The target is the C-terminal domain-containing protein of the chromosomal replication initiator DnaA.

Target sequence: MNDKEKELWRVIDNVIKCCAIELQNGELSITREDVLGKSRAENLVMARCMVVEQMIHAGFSITTIATVLNRTVSAVRHLSKMSYTYISTSRVYRLATAQATLLNKDVEPICI

Starting antibody Fv, with each chain numbered sequentially from its first residue: VH: QVQLQESGPGLVAPSQSLSITCTVSGFSLDDYPVNWVRQPPGKGLEWLGMINSLGNTAYNSALKSRLSISKDNSKSQVFLKMNSLHTDDTARYYCARIRYYKMDYWGQGTTLTVSS VL: DIVLTQSPASLSASVGETVTITCRASGNLLIFLAWYQQKQGKSPQLLVYYASNLADGVPSRFSGSGSGTQYSLKINSLQPDDFGSYYCQHNFNPLYTFGGGTKLEIK

In silico complex, binder last:
């Protein structure tokens, strides 16, 4: 795994960590496999939405985001829209987003 | 180097529509969101709306019924459209790139005057 | 929606003085507070992000602080180039908002 791919997975892992803290009382029960999976459990849907949001703001292209999440471009666009809804309606989602952003603020944009 | 440049009609009559273009270079619209911000003469900054790299948009709630933001990634252009112009819409209009919830690069702005 | 209230609205100061501008929010910003400088006739430029991080190329005489609902921008040892307008800005993407601005004038 090259340095750019390591940076990409650090963004995802930081989101997972922050979601575990805010959605799971600090238990680290969300895995990379859960995020990439198909479960519609709300905490996993929130984690996927937050991964998309953080990757957009880090400068990843829609193609890269779709590839990493093993989803269609349409599904990724939908997750981005759902993030807007969660930001406005969920205090724990806002808190996790703030924490993830602070952990990711020094991540450089990655092109793959 | 990252650059944004706005262009628009300059002068428009009330009740007409506005279209302003933001042309970007040094980055791809596939990678970064872009905001629109305006500034009436002698007044402060007002956020208008944004389009993210995926094409999703959001707007200032007070103006939402009159605003539309779109882009053409192949031309490196973002478009601001505003309907039903009032003299209160007279302002300098800016586009700005978003990275991690901050507007790190701004265009020079273009002035719109709405006058009968 | 979050409302940002800046104070003072205008301020006169001399070169070499230290000034502080405040931004108060109607709700917790969770450190998502930025400061922009706008010199007359120019576009705004980012000074501070996440309440206290200086943008690249910003002199260390600028400093941001605060959390929750109260934030400040401090400018030590004012230089002639520091006069202009200052805006705080908050966002919970996708929605962004600006404070009303503070005009800093030479005395």
């Amino acid at each position: 795994m090259n340095d750019k791919e390591k940076e990409l997975w650090r963004v995802i892992d930081n989101v997972i960590k922050c979601c575990a803290i805010e959605l799971q009382n600090g238990e680290l029960s969300i895995t990379r496999e859960d995020v990439l999976g198909k479960s519609r459990a709300e905490n996993l849907v929130m984690a996927r939405c937050m991964v998309v949001e953080q990757m957009i703001h880090a400068g990843f292209s829609i193609t890269t985001i779709a590839t990493v999440l093993n989803r269609t471009v349409s599904a990724v666009r939908h997750l981005s829209k759902m993030s807007y809804t969660y930001i406005s309606t969920s205090r724990v989602y806002r808190l996790a987003t703030a924490q993830a952003t602070l952990l990711n603020k020094d991540v450089e944009p990655i092109c793959i | 180097q990252v650059q944004l440049q706005e262009s628009g009609p300059g002068l428009v009559a009330p009740s007409q529509s506005l279209s302003i273009t933001c042309t970007v270079s040094g980055f791809s619209l596939d990678d970064y969101p872009v905001n629109w911000v305006r500034q009436p003469p002698g007044k402060g900054l007002e956020w208008l709306g944004m389009i993210n790299s995926l094409g999703n948009t959001a707007y200032n709630s007070a103006l939402k019924s009159r605003l539309s933001i779109s882009k053409d990634n192949s031309k490196s252009q973002v478009f601001l459209k505003m309907n039903s112009l009032h003299t209160d819409d007279t302002a300098r209009y800016y586009c700005a790139r978003i990275r991690y919830y901050k507007m790190d690069y701004w265009g020079q702005g273009t002035t719109l005057t709405v006058s009968s | 929606d979050i409302v940002l209230t800046q104070s003072p609205a205008s301020l006169s100061a001399s070169v070499g003085e230290t000034v502080t501008i405040t931004c108060r929010a109607s709700g917790n910003l969770l450190i998502f507070l930025a400061w922009y400088q706008q010199k007359q006739g120019k576009s705004p430029q980012l000074l501070v992000y996440y309440a206290s991080n200086l943008a690249d190329g910003v002199p260390s005489r600028f400093s941001g602080s605060g959390s929750g609902t109260q934030y400040s921008l401090k400018i030590n040892s004012l230089q002639p180039d520091d006069f202009g307008s200052y805006y705080c800005q908050h966002n919970f993407n996708p929605l962004y908002t600006f404070g009303g601005g503070t005009k800093l004038e030479i005395k």

Every structure and every effect described here is computed by a structure prediction model, and none has been confirmed by experiment.

What does N56H do in CDR-H2 of the HC? In the parent, N56 hydrogen-bonds to the target's S80 and to the backbone of its R77, and it packs against K81 and Y84. The mutation is computed to be strongly unfavorable, so the parent stays. The model finds no reliable placement for the variant, which leaves no new contacts to read. One tentative reason is that histidine, which can carry positive charge, sits poorly beside R77 and K81.

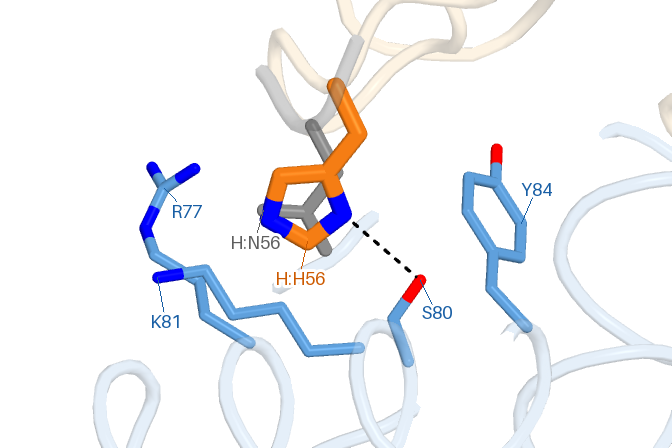
HC N56H, with the old side chain in gray, the new one in orange and the target's R77, S80, K81 and Y84 in blue. Each close-up shows one of several predicted models, with close polar atoms joined by dashes; the text goes by what most predictions agree on, which may be fewer bonds.

What if two neighbors in CDR-H3 of the HC change together, R99K and Y100V? R99 hydrogen-bonds to the backbone of the target's V107. Y100 shares a backbone-to-backbone hydrogen bond with H57 and packs on H57, A58 and N104. The pair is computed to be strongly unfavorable, and the parent is kept. Again the model offers no dependable pose. Valine is much smaller than tyrosine and probably covers less of the target, but the two mutations can't be judged separately.

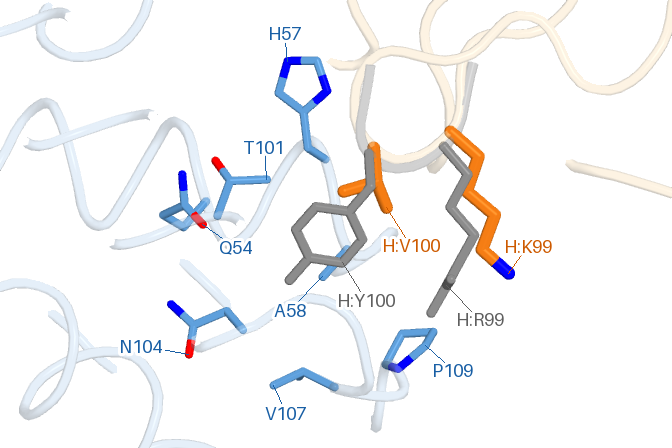
HC Y100V and R99K, near the target's H57, A58, N104 and V107.

How does the HC respond to Y32F in CDR-H1 combined with Y101D in CDR-H3? Y32 rests on the target's G59, while Y101 hydrogen-bonds to Q54 and packs on H57 and T101. This variant is computed to be strongly unfavorable and is set aside. Its pose is too uncertain to show what replaces those contacts. Aspartate has no aromatic ring to lay against H57 and T101, which may matter, though Y32F could share the blame.

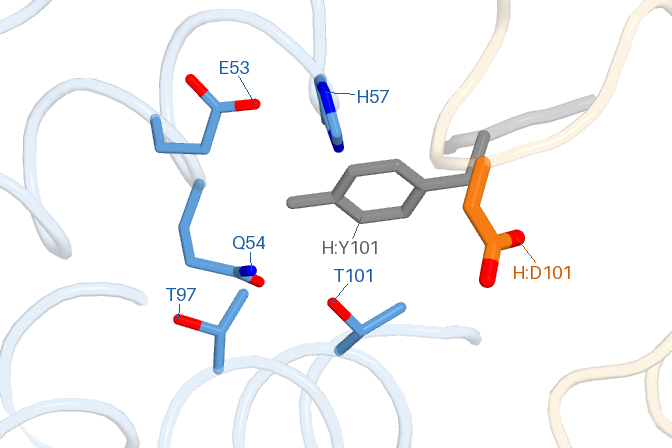
HC Y101D, with the target's E53, Q54, H57, T97 and T101.

Does the proline in CDR-L3 matter? The LC mutation P94G tests it alone, and in the parent P94 packs on the target's Y84. The change is computed to be unfavorable, by a plain margin, so the parent remains. G94 holds no steady contact. Nearby, LC N93 loses its hydrogen bonds to E53 and H57, and LC L30 loses R94, while LC F92 gains A98. Glycine has no side chain to offer Y84 and is more flexible than proline, which may loosen the loop.

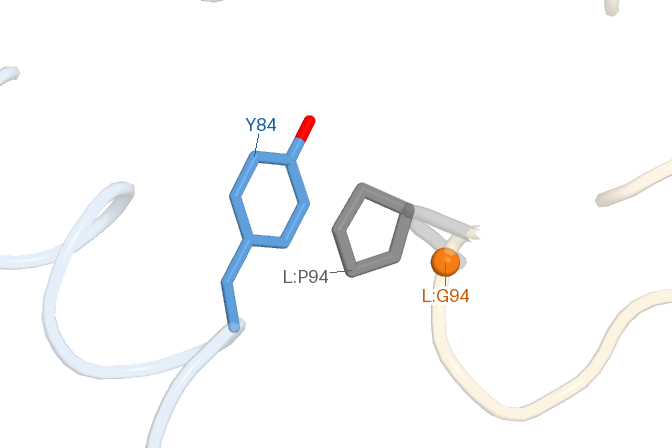
LC P94G, beside the target's Y84.

What does a reshuffled greasy side chain do at HC position 98, in CDR-H3? The mutation is I98L, and I98 makes only slight contact with the target's H57. The result is computed to be neutral, and the parent is retained. L98 now packs on H57, and HC Y100 picks up V107. Isoleucine and leucine are alike in size and greasiness, so a small effect is plausible.

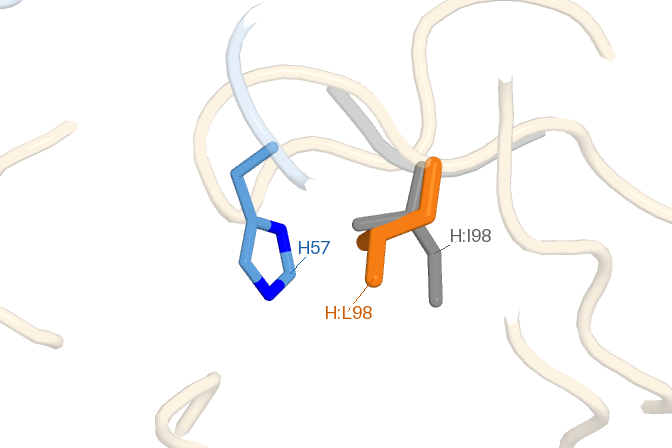
HC I98L, facing the target's H57.

What happens when N52Q in CDR-H2 of the HC is paired with F32I in CDR-L1 of the LC? N52 hydrogen-bonds to the target's S80 and Y84, and F32 packs on A98 and T101. Together they are computed to be strongly unfavorable, and the parent stands. No trustworthy pose emerges. Glutamine keeps the amide but is longer than asparagine, which may upset the fit at S80 and Y84. The loss of the LC ring could count just as much.

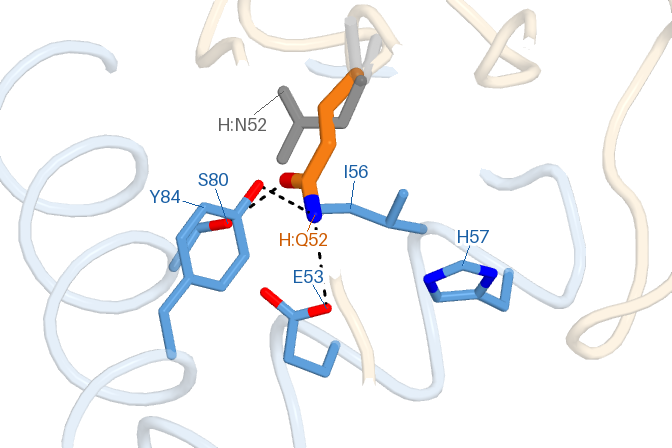
HC N52Q, with the target's E53, I56, H57, S80 and Y84.

Can HC Y100 do without its hydroxyl if LC P94 changes too? The mutations are Y100F and P94H. In the parent, Y100 bonds through its backbone to the target's H57 and packs on H57, A58 and N104, while P94 packs on Y84. The pair is computed to be about neutral, so the parent is unchanged. F100 keeps all of that and adds T101 and K105. H94 hydrogen-bonds to E53 and packs on Y84 and I87, as LC N93 gives up its bonds to E53 and H57. HC Y101 also gains T97. The aromatic ring of residue 100 seems to matter more than its hydroxyl, unless the two mutations offset each other.

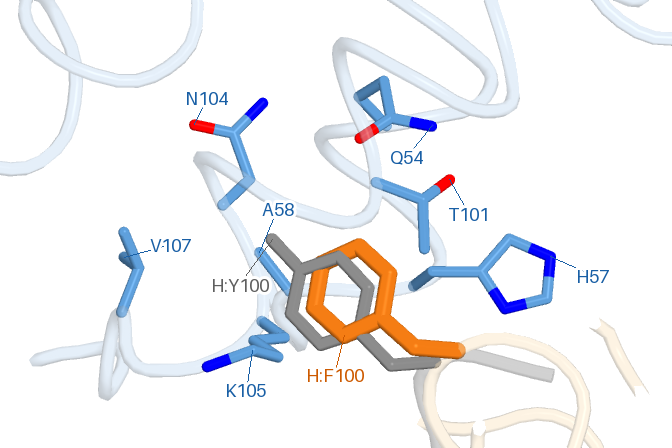
HC Y100F, with the target's H57, A58, T101, N104 and K105.

What if CDR-H2 of the HC swaps a greasy residue for a polar one and a polar one for a greasy one, through L54T and N56F? L54 packs on the target's I56, I62, V76 and R77, and its backbone hydrogen-bonds to R77. N56 bonds to S80 and the backbone of R77, and packs on K81 and Y84. The variant is computed to be neither favorable nor unfavorable, and the parent is kept. T54 retains only I62 and R77, and F56 only K81 and Y84. Contacts are lost and none gained, so they don't explain the steady result.

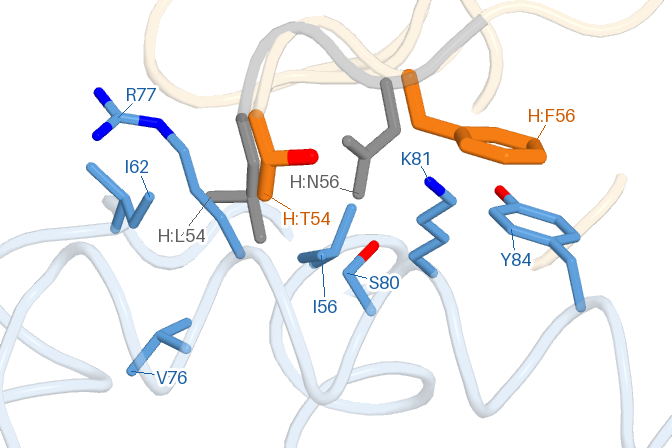
HC L54T and N56F, with the target's I62, R77, S80, K81 and Y84.

What does a positive charge do at the tip of CDR-H3? Y100K is the only mutation, and it replaces the HC tyrosine that packs on the target's H57, A58 and N104 and bonds to the backbone of H57. It is computed to be strongly favorable, and this variant becomes the parent. K100 keeps the backbone bond to H57 and packs on A58 and K105. Its side chain hydrogen-bonds to the backbone of K105 and V107 and forms a salt bridge with E108. LC Y50 loses its packing on L102. The pairing of opposite charges with E108 is the likely reason.

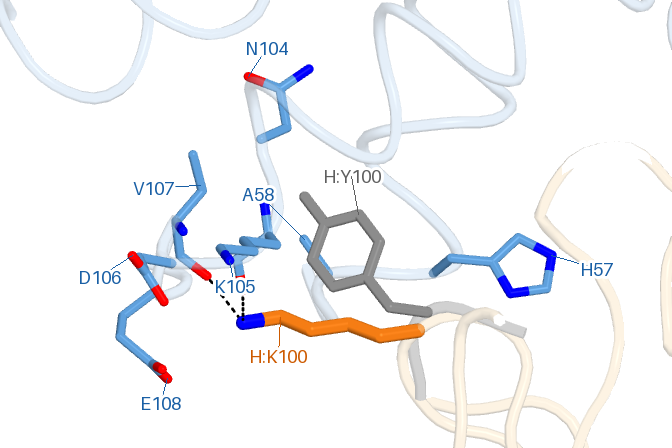
HC Y100K, with the target's H57, A58, K105, V107 and E108.

How does the new parent take two LC mutations, Y50F in CDR-L2 and P94E in CDR-L3? Y50 packs on the target's T101 and K105, and P94 on Y84. The pair is computed to be strongly unfavorable and is not carried forward. F50 only grazes T101 and K105. E94 packs on E53 and Y84 and hydrogen-bonds to H57, but its negative charge lies close to that of E53. HC P33 loses I56, and HC Y101 loses E53 and its backbone bond to H57. Repulsion between E94 and E53 is a fair guess, with Y50F's share unknown.

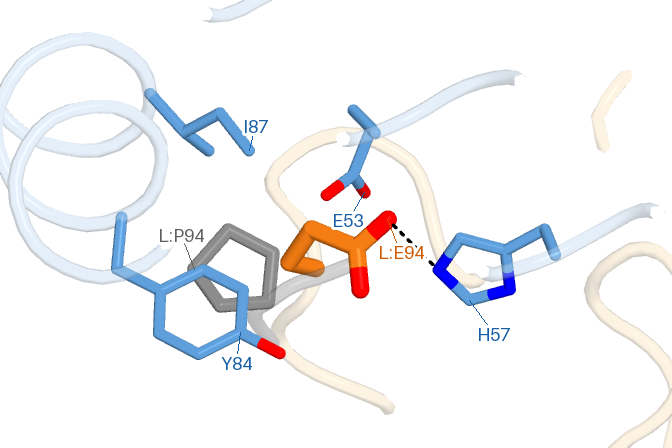
LC P94E, with the old binder laid onto the new pose, near the target's E53, H57, Y84 and I87.

Would larger aromatic residues suit CDR-L3? The LC mutations are F92Y and P94W. F92 packs on the target's I87, R94 and T97, and P94 on Y84. The combination is computed to be strongly unfavorable, and the parent holds. Y92 keeps only R94, while W94 spreads over E53, S83, Y84, I87 and T97. Elsewhere, HC N52 loses its bond to Y84, and HC Y101 loses E53 and its backbone bond to H57, though HC A58 gains Y84. The bulk of tryptophan may push neighbors out of place, but F92Y may contribute.

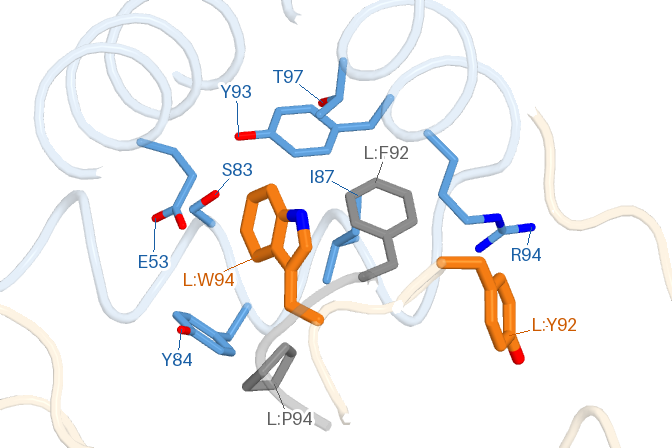
LC P94W and F92Y, with the target's E53, Y84, I87, R94 and T97.

What do two greasy residues do in CDR-H2, with N56V and A58L in the HC? N56 hydrogen-bonds to the target's S80 and the backbone of R77 and packs on K81 and Y84, while A58 has no steady contact. The variant is computed to be favorable, and it becomes the parent. V56 packs on R77, K81 and Y84, and L58 on Y84. HC D30 gains a backbone-to-backbone bond with I62 and packs on it, and HC D31 reaches S61. LC N93 loses its bond to E53. Extra greasy contact around Y84 may outweigh the lost hydrogen bonds, but the two mutations are not separated.

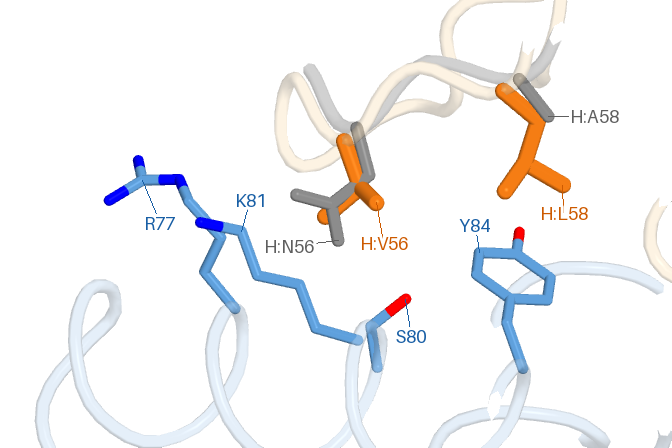
HC N56V and A58L, with the target's R77, S80, K81 and Y84.

What if an arginine is added in CDR-H2 and another removed from CDR-H3? The HC mutations are S53R and R99G. S53 lightly touches the target's I56 and I62, and R99 forms a salt bridge with E108. The swap is computed to be strongly unfavorable, so the parent stays. R53 does hydrogen-bond to the backbone of I56 and F60 and packs on G59, but G99 touches nothing steadily. The binder shifts on the target, and HC D30 and D31 lose I62 and S61. Losing the charge that pairs with E108 may be costly, though S53R could be what moves the binder.

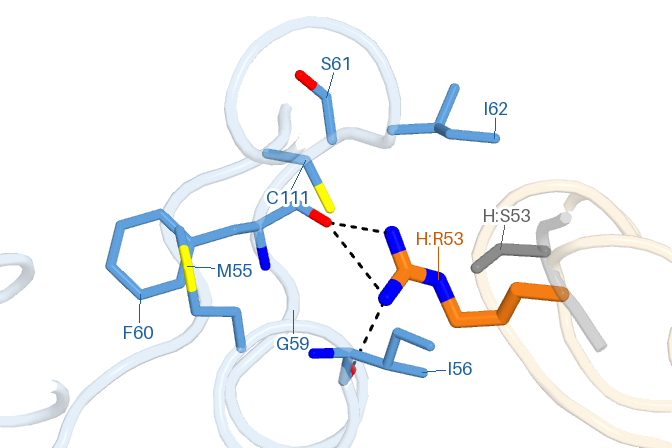
HC S53R, with the target's I56, G59, F60 and I62.

How do L30D and F32I in CDR-L1 of the LC fare together? L30 packs on the target's R94, L95 and A98, and F32 on A98 and T101. They are computed to be unfavorable, clearly but not drastically, and the parent remains. LC D30 only brushes L95, A98 and L102, whereas I32 packs on A98, T101 and L102. Across the interface, HC D30 and D31 again lose I62 and S61. A short, charged aspartate is a poor stand-in for leucine beside L95 and A98, which may be the reason, but F32I is not cleared.

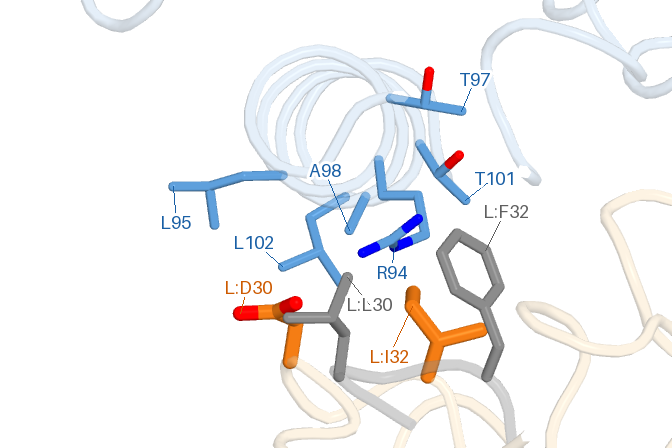
LC F32I and L30D, with the target's R94, L95, A98, T101 and L102.

What does a larger greasy side chain do at HC position 54 in CDR-H2, with a smaller polar one at LC position 96 in CDR-L3? The mutations are L54F and Y96N. L54 packs on the target's I56, I62, V76 and R77, with a backbone bond to R77, and Y96 has slight contact with H57. The pair is computed to be favorable, and this variant is the new parent. F54 keeps every contact and adds I65 and V73, while N96 has no steady one. LC F32 gains T97, and LC P94 and L95 gain I87. The wider greasy contact of phenylalanine is the likelier source, though Y96N is not ruled out.

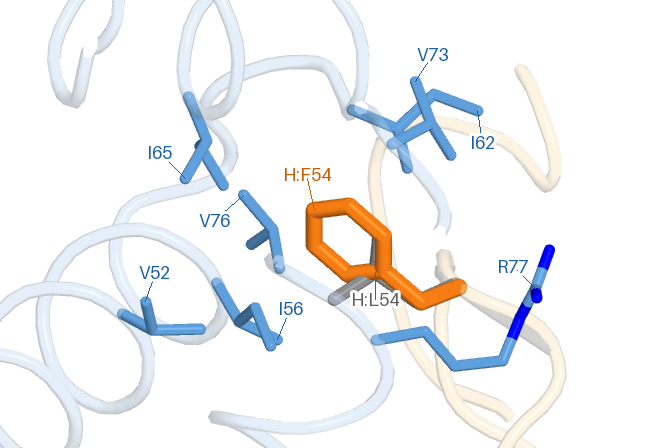
HC L54F, with the target's I56, I62, I65, V73, V76 and R77.

Can tyrosine replace leucine at two edges of the interface? The mutations are L58Y in CDR-H2 of the HC and L30Y in CDR-L1 of the LC. L58 packs on the target's Y84, and L30 on R94, L95 and A98. The result is computed to be neutral, and the parent is kept. Both tyrosines pack on exactly the residues the leucines did. Tyrosine is large and partly greasy, so it can plausibly fill either role.

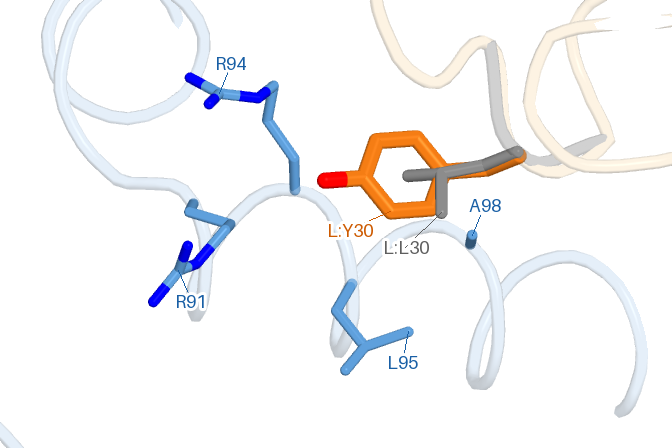
LC L30Y, with the target's R91, R94, L95 and A98.

What follows from D31E in CDR-H1 of the HC and Y50I in CDR-L2 of the LC? D31 packs on the target's S61, and Y50 on T101. The pair is computed to be neutral too, and the parent stands. E31 still packs on S61, while I50 has only faint contact with T101 and L102. LC N53 gains a hydrogen bond to K105, and HC Y101 loses E53. Glutamate keeps aspartate's charge, which fits a small effect.

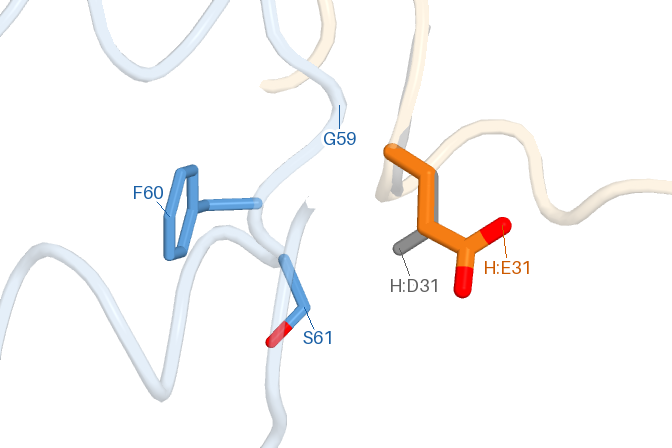
HC D31E, with the target's G59, F60 and S61.

The best design is therefore the parent that stands at the end, with L54F, N56V, A58L and Y100K in the HC and Y96N in the LC. It is computed to be far more favorable than the start.

Final design: VH: QVQLQESGPGLVAPSQSLSITCTVSGFSLDDYPVNWVRQPPGKGLEWLGMINSFGVTLYNSALKSRLSISKDNSKSQVFLKMNSLHTDDTARYYCARIRKYKMDYWGQGTTLTVSS VL: DIVLTQSPASLSASVGETVTITCRASGNLLIFLAWYQQKQGKSPQLLVYYASNLADGVPSRFSGSGSGTQYSLKINSLQPDDFGSYYCQHNFNPLNTFGGGTKLEIK

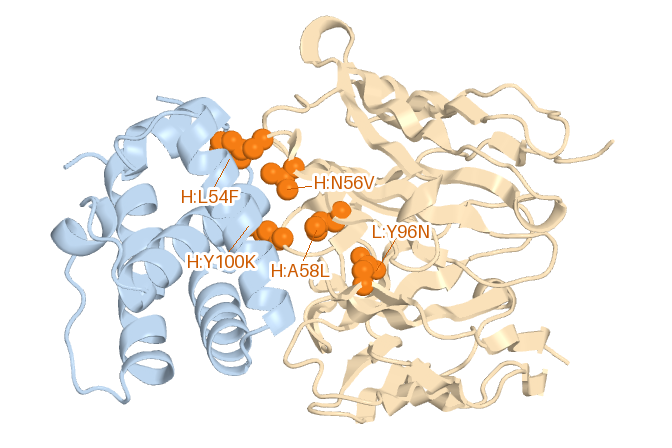
The whole final complex, target in pale blue and binder in pale orange, with the side chains that differ from the start as orange spheres.

What, then, does this target want from a binder? The predictions most clearly favor a lysine at HC 100, where it meets E108 and the nearby loop backbone. Phenylalanine is tolerated there, while valine appears only in an unfavorable pair. Arginine at HC 99 also looks worth keeping, since both variants that replace it do badly, each alongside another mutation.

In CDR-H2, the predictions favor a large greasy residue at HC 54, against I56, I62, I65, V73 and V76. They favor valine at HC 56 and leucine or tyrosine at HC 58, near Y84, though the gains there come from paired mutations. Histidine at HC 56 is best avoided. Asparagine at HC 52 and tyrosine at HC 101 are the safer choices, on evidence that is also paired.

On the LC, position 30 favors leucine or tyrosine against R94, L95 and A98, and aspartate looks poor. Phenylalanine is the safer choice at 32 and 92. Proline suits 94: glycine alone is unfavorable, and glutamate near E53 and bulky tryptophan both appear in strongly unfavorable pairs.